Mutations in a minibinder against an N-acetyltransferase domain-containing protein

The target is an N-acetyltransferase domain-containing protein with this sequence: MTPRLEELTPANFDAAIGLRIRPDQEHAVEPVVQSLAEAYVHPAGVAWPRLIVDGDRPVGFLMAFLDIDWRGDGSVRRSGLWRLNIAAEEQGRGYGRFAVGSVADLIRRRGGRELYVTWHPGPDGPEEFYLRLGFLKNGETSGGQTVGVLAL

The starting binder has this sequence: MSKDFFKYILENDPEKYKKIVDFLVENGYFDPNDPEDVELLKEFAEKYVDKFDELAEIYEEKGASEEKKLKMVAALLAFLLTMYKKAKR

Co-folded model of the target and the binder:
């Protein structure tokens, strides 16, 4: 009943990379293999990938980013949610809210007060999901994506 | 279409495969003198060839250079090597 996060391990890796989102979302949401590869092109300790599991079922994947040097010059450090994939058959069951809440709790435990997210703009994107969770657009863009912020 | 990008390299192009390995060595993810590393790399390259090709296709569709595709395959191999070694401790 209560989902949890697992680190990626040899035992769960195949399940993580096998997660399938809805086909109509594939152009706007990166697959897990891409997210894991991208974690290793960033400085060590920045990426925080986790499998979302409910009982014995892998239901999703998230990747947080922690204290990233947002501007590249050390002036601004930010943490947030970089990737969120919920399996197509598991959507609408509260796992996205669980994922955001889990990252929020992590950031609070690290002393942070804000959770950042970026998303591709457009009618088929995740904007309404983040706005319903209380994110506010802060007027910035990053790599052509909308920047949202949740106060913790 | 670069549908079999990594599979072709693995089977037919040792110079490009060496570029992938060199990225791993240069960044501290792979020791070519450690028999365990050598076996893990071989195992991962063979077991996940289809996922490496999926990854290369994603970057091909984005217009990425061959060098970028090689780097992203190397990055996923680095993740696998790191994950597996962490699990053994």
């Amino acid at each position: 009943m209560t989902p949890r996060l697992e680190e990626l391990t040899p035992a769960n890796f195949d399940a993580a990379i096998g997660l399938r989102i809805r086909p109509d979302q594939e152009h706007a949401v990166e697959p897990v293999v891409q997210s894991l590869a991208e974690a290793y092109v960033h400085p060590a300790g920045v990426a925080w990938p986790r499998l979302i599991v409910d009982g014995d079922r892998p239901v999703g994947f998230l990747m947080a980013f922690l204290d990233i040097d947002w501007r590249g010059d050390g002036s601004v450090r930010r943490s947030g949610l970089w990737r969120l994939n919920i399996a197509a058959e598991e959507q609408g069951r509260g796992y996205g809210r669980f994922a955001v809440g889990s990252v929020a709790d992590l950031i609070r435990r690290r002393g942070g007060r804000e959770l950042y997210v970026t998303w591709h703009p457009g009618p088929d994107g995740p904007e309404e999901f983040y706005l319903r969770l209380g994110f506010l657009k802060n007027g910035e863009t990053s790599g052509g994506q909308t920047v949202g912020v949740l106060a913790l | 279409m670069s549908k079999d990008f990594f599979k072709y390299i693995l089977e037919n192009d040792p110079e490009k495969y060496k570029k992938i390995v060199d990225f791993l060595v240069e960044n501290g993810y792979f020791d070519p003198n450690d028999p365990e590393d050598v076996e893990l790399l071989k195992e991962f390259a063979e077991k996940y060839v289809d996922k490496f090709d999926e990854l290369a296709e994603i970057y091909e569709e984005k217009g990425a250079s061959e060098e970028k595709k090689l780097k992203m395959v190397a990055a996923l191999l680095a993740f696998l090597l790191t994950m597996y070694k962490k699990a053994k401790r």

Every structure and effect described here is a prediction, and none rests on a binding measurement.

The first design gives the binder threonine in place of Glu54, which grazes the target's Pro31 and Val33, and phenylalanine in place of Ile58, which rests against Pro31 and Gln34. Predicted affinity is lower than for the starting binder, which remains the parent. Thr54 makes no lasting contact and Phe58 reaches only Gln34, so thinner coverage around Pro31 and Val33 may be the cost.

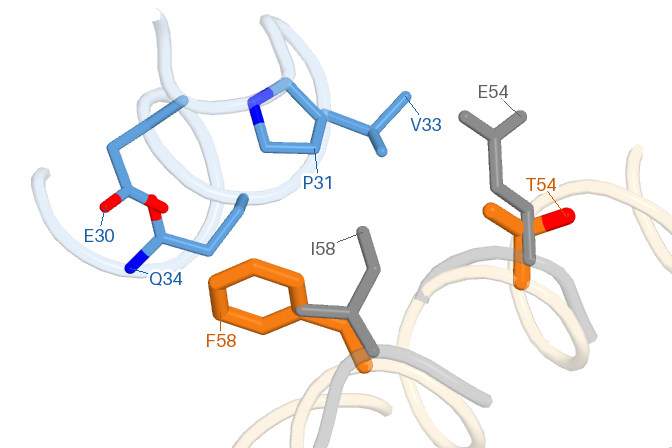
Phenylalanine in place of Ile58 and threonine in place of Glu54, with old side chains gray, new ones orange and the target's Glu30, Pro31, Val33 and Gln34 blue. In every panel, a dashed line is a polar contact in that particular model; only those that persist from model to model count as bonds in the text.

Next come histidine in place of Tyr59, which touches the target's Gln34 and hydrogen-bonds to Glu38, and leucine in place of Phe79, which lies against Leu8, Phe13, Leu36 and Tyr40. The calculation disfavors the pair. His59 bonds to Gln34 instead of Glu38, and Leu79 loses Leu8 and Phe13. Either change could be responsible.

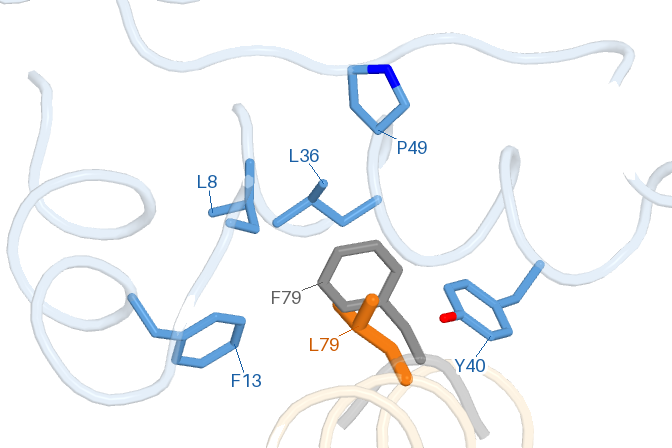
Leucine in place of Phe79, beside the target's Leu8, Phe13, Leu36 and Tyr40.

Another design has serine in place of Thr82, a hydrogen-bond partner of the target's Tyr40, and glycine in place of Met83, which spans Leu8, Thr9, Pro10 and Phe13. It is predicted to bind far more weakly. No reliable bound structure emerges, though stripping the methionine side chain plausibly exposes a greasy patch, and glycine tends to loosen a helix.

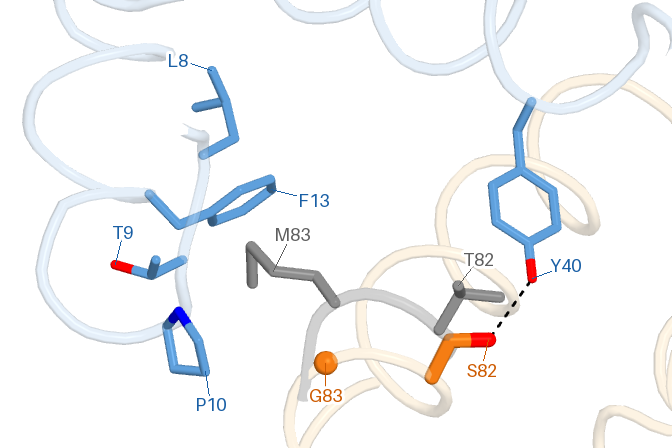
Glycine in place of Met83 and serine in place of Thr82, near the target's Leu8, Pro10, Phe13 and Tyr40.

Asparagine in place of Leu55, which sits against the target's Gln34 and Ala37, is combined with lysine in place of Met83, the residue over Leu8 and Phe13. Predicted affinity is much lower, and the binder again cannot be placed with confidence. Both mutations bring polar groups to sites held by hydrophobic side chains, where shedding water is probably costly.

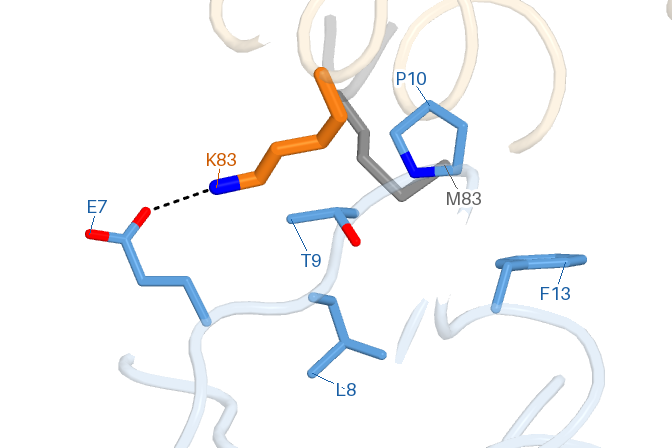
Lysine in place of Met83, near the target's Glu7, Leu8, Pro10 and Phe13.

The following design has leucine in place of Phe44, which has no stable target contact, and glycine in place of Ala75, which touches the target's Ala37. It is favored by the calculation and becomes the parent, so both mutations carry forward. Leu44 stays off the target, and Gly75 only skims Leu36, Ala37, Tyr40 and Val41. The gains lie elsewhere: the binder's Phe23 meets Val41, and its Asn27 meets Pro43 and forms a backbone hydrogen bond with Ala44. The binder's Lys47 and Tyr48 give up their bonds to Asp14. Smaller side chains may let the binder settle toward the target's loop at Pro43, but neither mutation can take the credit alone.

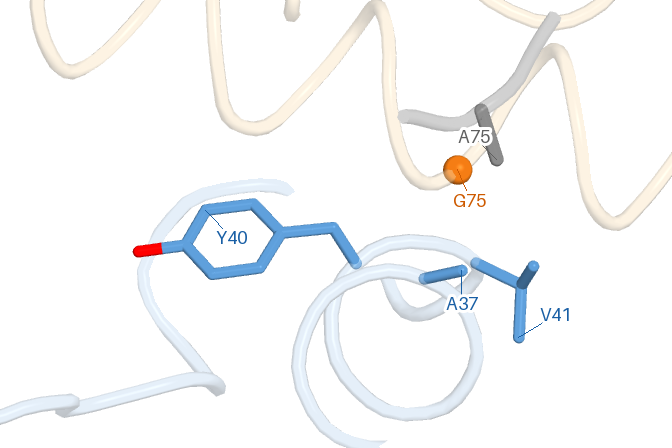
Glycine in place of Ala75, facing the target's Ala37, Tyr40 and Val41.

In this parent, Tyr29 lies against the target's Tyr40, Pro43 and Ala44 and hydrogen-bonds to the backbone from His42 to Ala44. Isoleucine in place of Tyr29 is paired with valine in place of Phe79, the ring between Leu8, Phe13, Leu36 and Tyr40. The design is predicted to bind more weakly. Ile29 keeps only Tyr40, Val79 keeps Leu36 and Tyr40, and the new contacts of the binder's Phe23 and Asn27 disappear. These losses may add up.

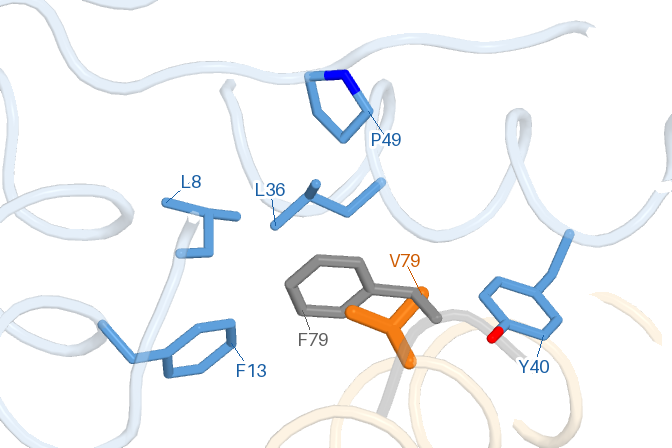
Valine in place of Phe79, beside the target's Leu8, Phe13, Leu36 and Tyr40.

With isoleucine in place of Met72, which touches the target's Glu38, and serine in place of Ala78, which touches Tyr40, predicted affinity is about the same and the parent stays. Ile72 adds Ala37 as the binder's Leu55 loses it, and Ser78 still meets Tyr40. This looks like an even trade.

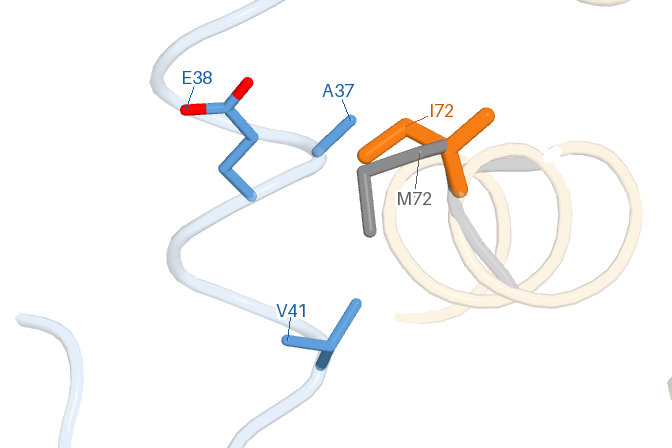
Isoleucine in place of Met72, near the target's Ala37, Glu38 and Val41.

The next design has arginine in place of Lys62, which brushes the target's Gln34, and methionine in place of Phe79, in its hydrophobic site. The calculation rates it level with the parent, which is kept. Arg62 forms a salt bridge with Glu30 and a hydrogen bond with Gln34, and flexible Met79 reaches all the ring's partners. The binder's Asn27 leaves the target loop, perhaps cancelling any gain.

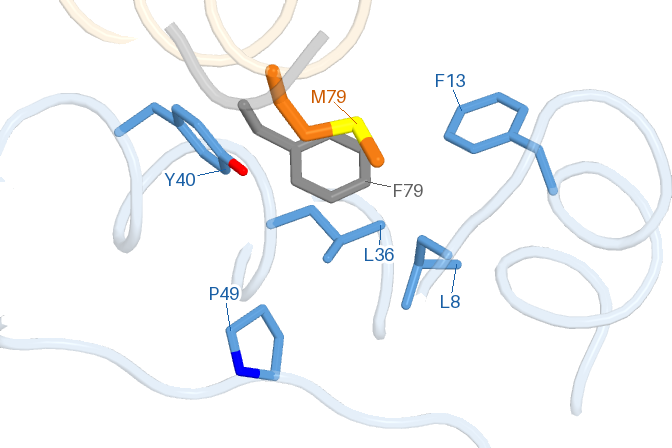
Methionine in place of Phe79, among the target's Leu8, Phe13, Leu36 and Tyr40.

Alanine in place of Gly75, which lightly touches the target helix around Ala37, comes with leucine in place of Phe79, whose reach extends from Leu8 to Tyr40. Predicted affinity is far lower. Ala75 presses on Ala37 and Tyr40, Leu79 loses Leu8, and the binder's Phe23 and Asn27 let go of the target. The restored methyl group may shift the binder, though that need not account for so large a drop.

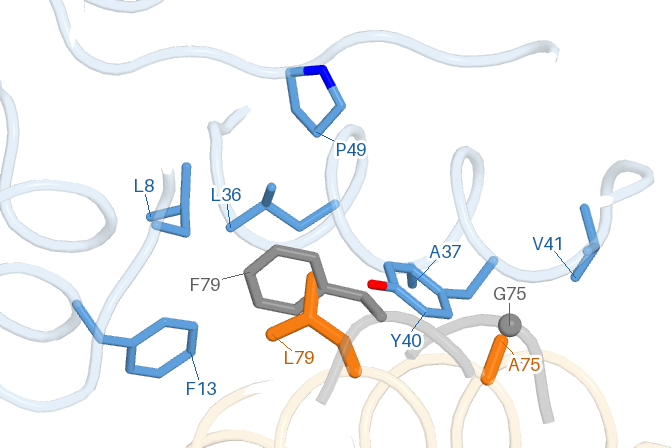
Leucine in place of Phe79 and alanine in place of Gly75, near the target's Leu8, Phe13, Ala37 and Tyr40.

Phenylalanine in place of Tyr29, the residue bonded to the target's loop backbone, is tried with serine in place of Gly75, which skims Ala37 and its neighbors. Predicted affinity is essentially unchanged, and the parent stands. Lacking the hydroxyl, Phe29 touches only Tyr40, while Ser75 meets Ala37. The loop contacts go, but the binder's Tyr48 regains Asp14 and its Met72 gains Ala37 and Val41, which may compensate.

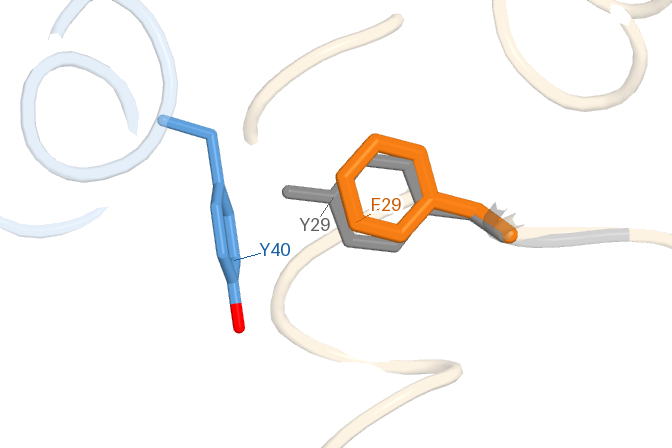
Phenylalanine in place of Tyr29 beside the target's Tyr40, with the old binder overlaid on the new pose.

A further design carries tryptophan in place of Phe79, over the target's Leu8, Phe13, Leu36 and Tyr40, and methionine in place of Tyr84, which rests on Pro10. The calculation strongly disfavors it. Both new residues keep the old partners, while the binder's Asn27 loses the loop, so contacts explain little. The larger ring may fit poorly, or Pro10 may prefer a tyrosine neighbor.

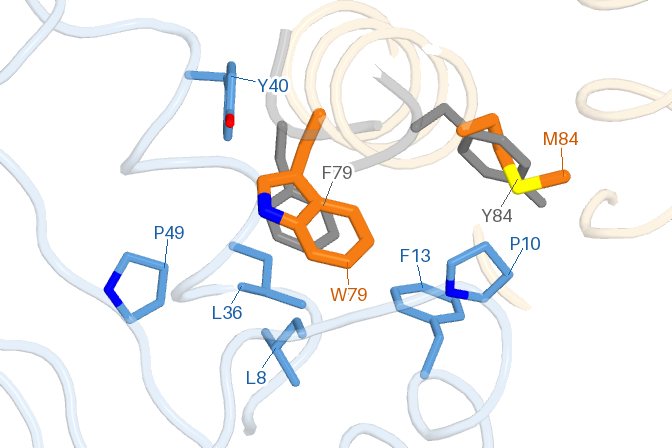
Tryptophan in place of Phe79 and methionine in place of Tyr84, near the target's Leu8, Pro10, Phe13 and Tyr40.

Alanine in place of Gly75, close to the target's Ala37, now accompanies alanine in place of Phe79, from the site between Leu8 and Tyr40. This design is predicted to bind about as tightly as the parent, which is retained. Ala75 meets Ala37 and Tyr40, Ala79 touches only Tyr40, and the binder's Phe23 and Asn27 again detach. Only position 79 separates it from the much poorer design with Ala75 and Leu79. Leucine therefore fares worse than alanine here despite touching more, which the contacts do not explain.

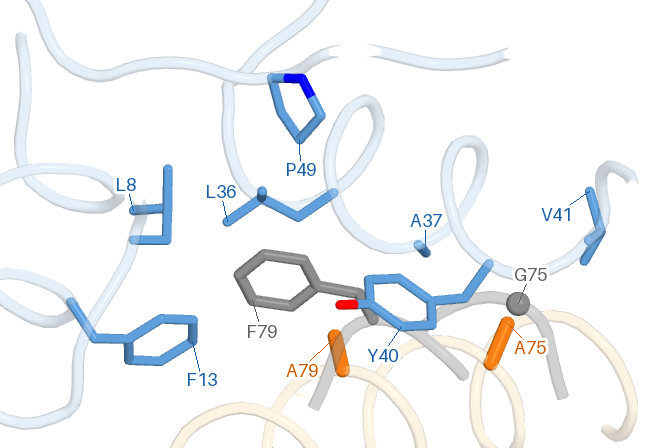
Alanine in place of both Phe79 and Gly75, near the target's Phe13, Leu36, Ala37 and Tyr40.

Leucine in place of Met83, which covers the target's Leu8, Thr9, Pro10 and Phe13, is joined by aspartate in place of Tyr84, the ring against Pro10. Predicted affinity is much lower. Leu83 keeps the methionine's partners, but Asp84 hardly reaches Pro10 and the binder's Asn27 leaves the loop. A short, charged side chain is probably a poor cover for proline, although leucine's branched shape may also contribute.

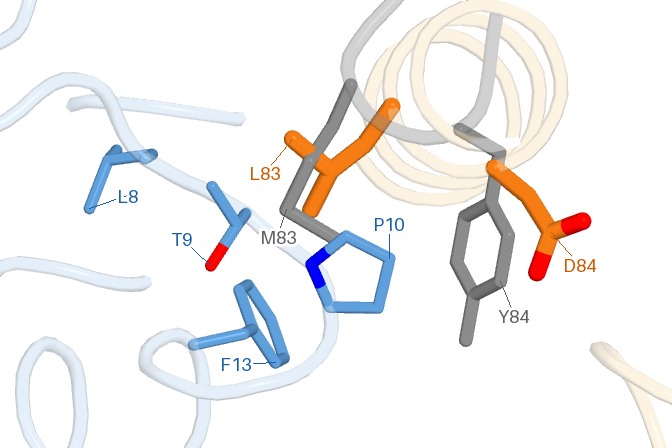
Leucine in place of Met83 and aspartate in place of Tyr84, over the target's Leu8, Thr9, Pro10 and Phe13.

Next are phenylalanine in place of Tyr48 and valine in place of Met83, both neighbors of the target's Phe13. The result is predicted to bind more weakly. Phe48 still meets Phe13, whereas Val83 retains only Pro10. Valine is likely too short to cover the patch, and it is less at home in a helix.

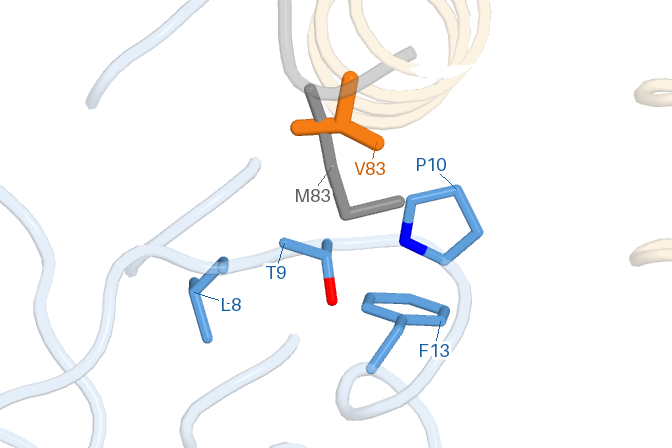
Valine in place of Met83, near the target's Leu8, Thr9, Pro10 and Phe13.

Methionine in place of Tyr29, which holds the target's loop, is combined with histidine in place of Tyr84, on Pro10. This pair is disfavored by the calculation. Met29 keeps only Tyr40, His84 still touches Pro10, and the binder's Phe23 and Asn27 disengage. Since the design with Phe29 loses the loop without a predicted penalty, the missing ring at 29 or the more polar ring at 84 may matter more.

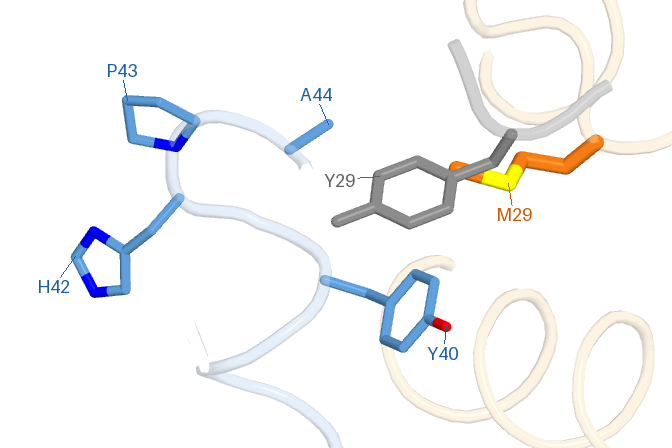
Methionine in place of Tyr29, beside the target's Tyr40, His42, Pro43 and Ala44.

Isoleucine in place of Met72, next to the target's Glu38, returns with tyrosine in place of Phe79, next to Leu8, Phe13, Leu36 and Tyr40. The calculation sees little difference, so the parent continues. Ile72 adds Ala37 and Tyr79 keeps the same partners, suggesting room for a hydroxyl. The binder's Asn27 loses the loop while its Tyr48 regains Asp14.

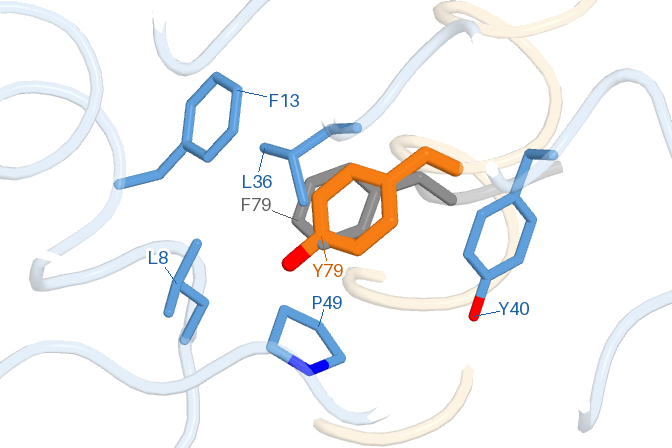
Tyrosine in place of Phe79, among the target's Leu8, Phe13, Leu36 and Tyr40.

Another design has phenylalanine in place of Met83, on the target's patch from Leu8 to Phe13, and threonine in place of Lys86, which forms a salt bridge with Glu7 but lies near the like-charged Arg50. It is predicted to bind far more weakly. Phe83 touches the same residues, and Thr86 scarcely reaches Glu7. The lost salt bridge, a rigid ring where a flexible chain lay, or both could be the cause.

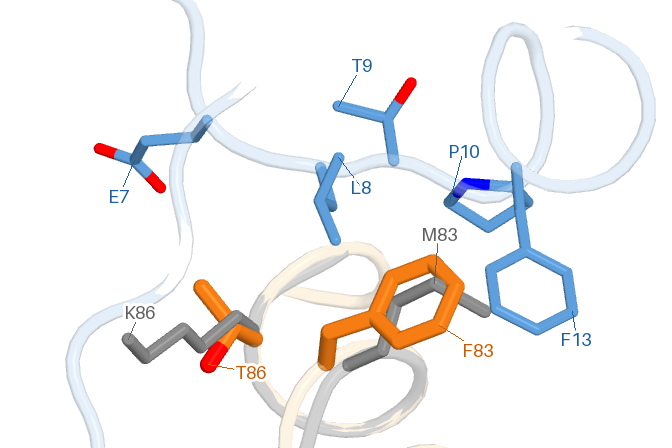
Phenylalanine in place of Met83 and threonine in place of Lys86, near the target's Glu7, Leu8, Pro10 and Phe13.

Leucine in place of Lys51, which leans on the target's Ile17, is paired with tyrosine in place of Ile58, which brushes Val33 and Gln34. Predicted affinity is higher, and both mutations are kept. Leu51 nestles against Phe13 and Val33, and Tyr58 lies against Gln34, though the binder's Tyr59 loses a hydrogen bond to that residue. Leucine plausibly suits these nonpolar neighbors better than lysine does. The earlier design with a ring at 58 is disfavored, but it differs in other ways, so the credit cannot be divided.

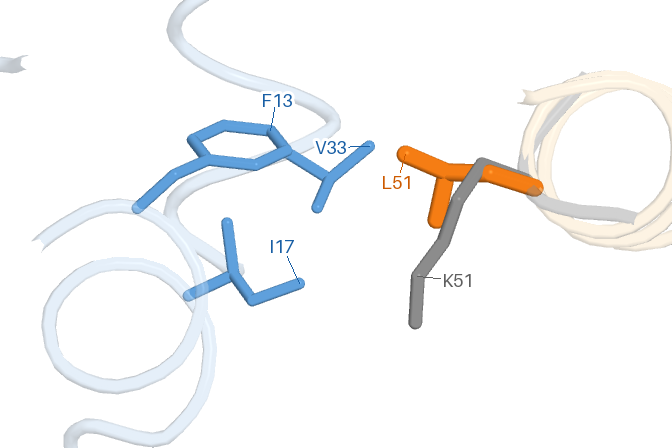
Leucine in place of Lys51, near the target's Phe13, Ile17 and Val33.

That design is the best overall, carrying Leu44, Leu51, Tyr58 and Gly75. Its modelled interface is confident, and its predicted affinity is far higher than the starting binder's. Its sequence is: MSKDFFKYILENDPEKYKKIVDFLVENGYFDPNDPEDVELLKELAEKYVDLFDELAEYYEEKGASEEKKLKMVAGLLAFLLTMYKKAKR

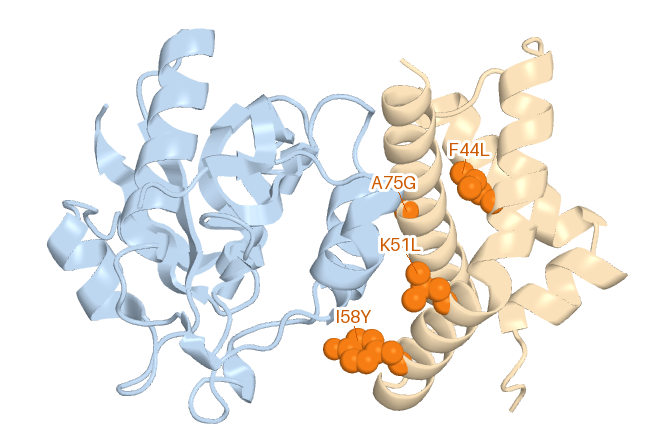
The whole final complex, with the target pale blue, the binder pale orange and side chains that differ from the start as orange spheres.

The predictions favor a largely hydrophobic binder face over the target's Leu8, Pro10, Phe13, Val33, Leu36, Ala37 and Tyr40, though every mutation was tried in a pair. At one end, they favor keeping the binder's flexible Met83, Tyr84 against Pro10, and Lys86 opposite Glu7. Every design that alters these is disfavored, so small, charged, branched or aromatic residues at 83 are best avoided, as is trading away the tyrosine at 84. Binder position 79 follows no simple size rule: phenylalanine is a sound default, designs with methionine, tyrosine or alanine hold level, and those with leucine, valine or tryptophan fall behind.

Along the target helix from Val33 to Val41, the calculation favors leucine at binder positions 51 and 55, tyrosine at 58 and 59, and a small residue at 75, where glycine arrived together with Leu44. Near the target's Tyr40 and the loop beyond, it favors an aromatic ring at binder position 29 over an aliphatic chain, with tyrosine also bonding to the backbone. Added polar contacts, such as those to the target's Asp14 or Glu30, bring no predicted gain in the designs that make them.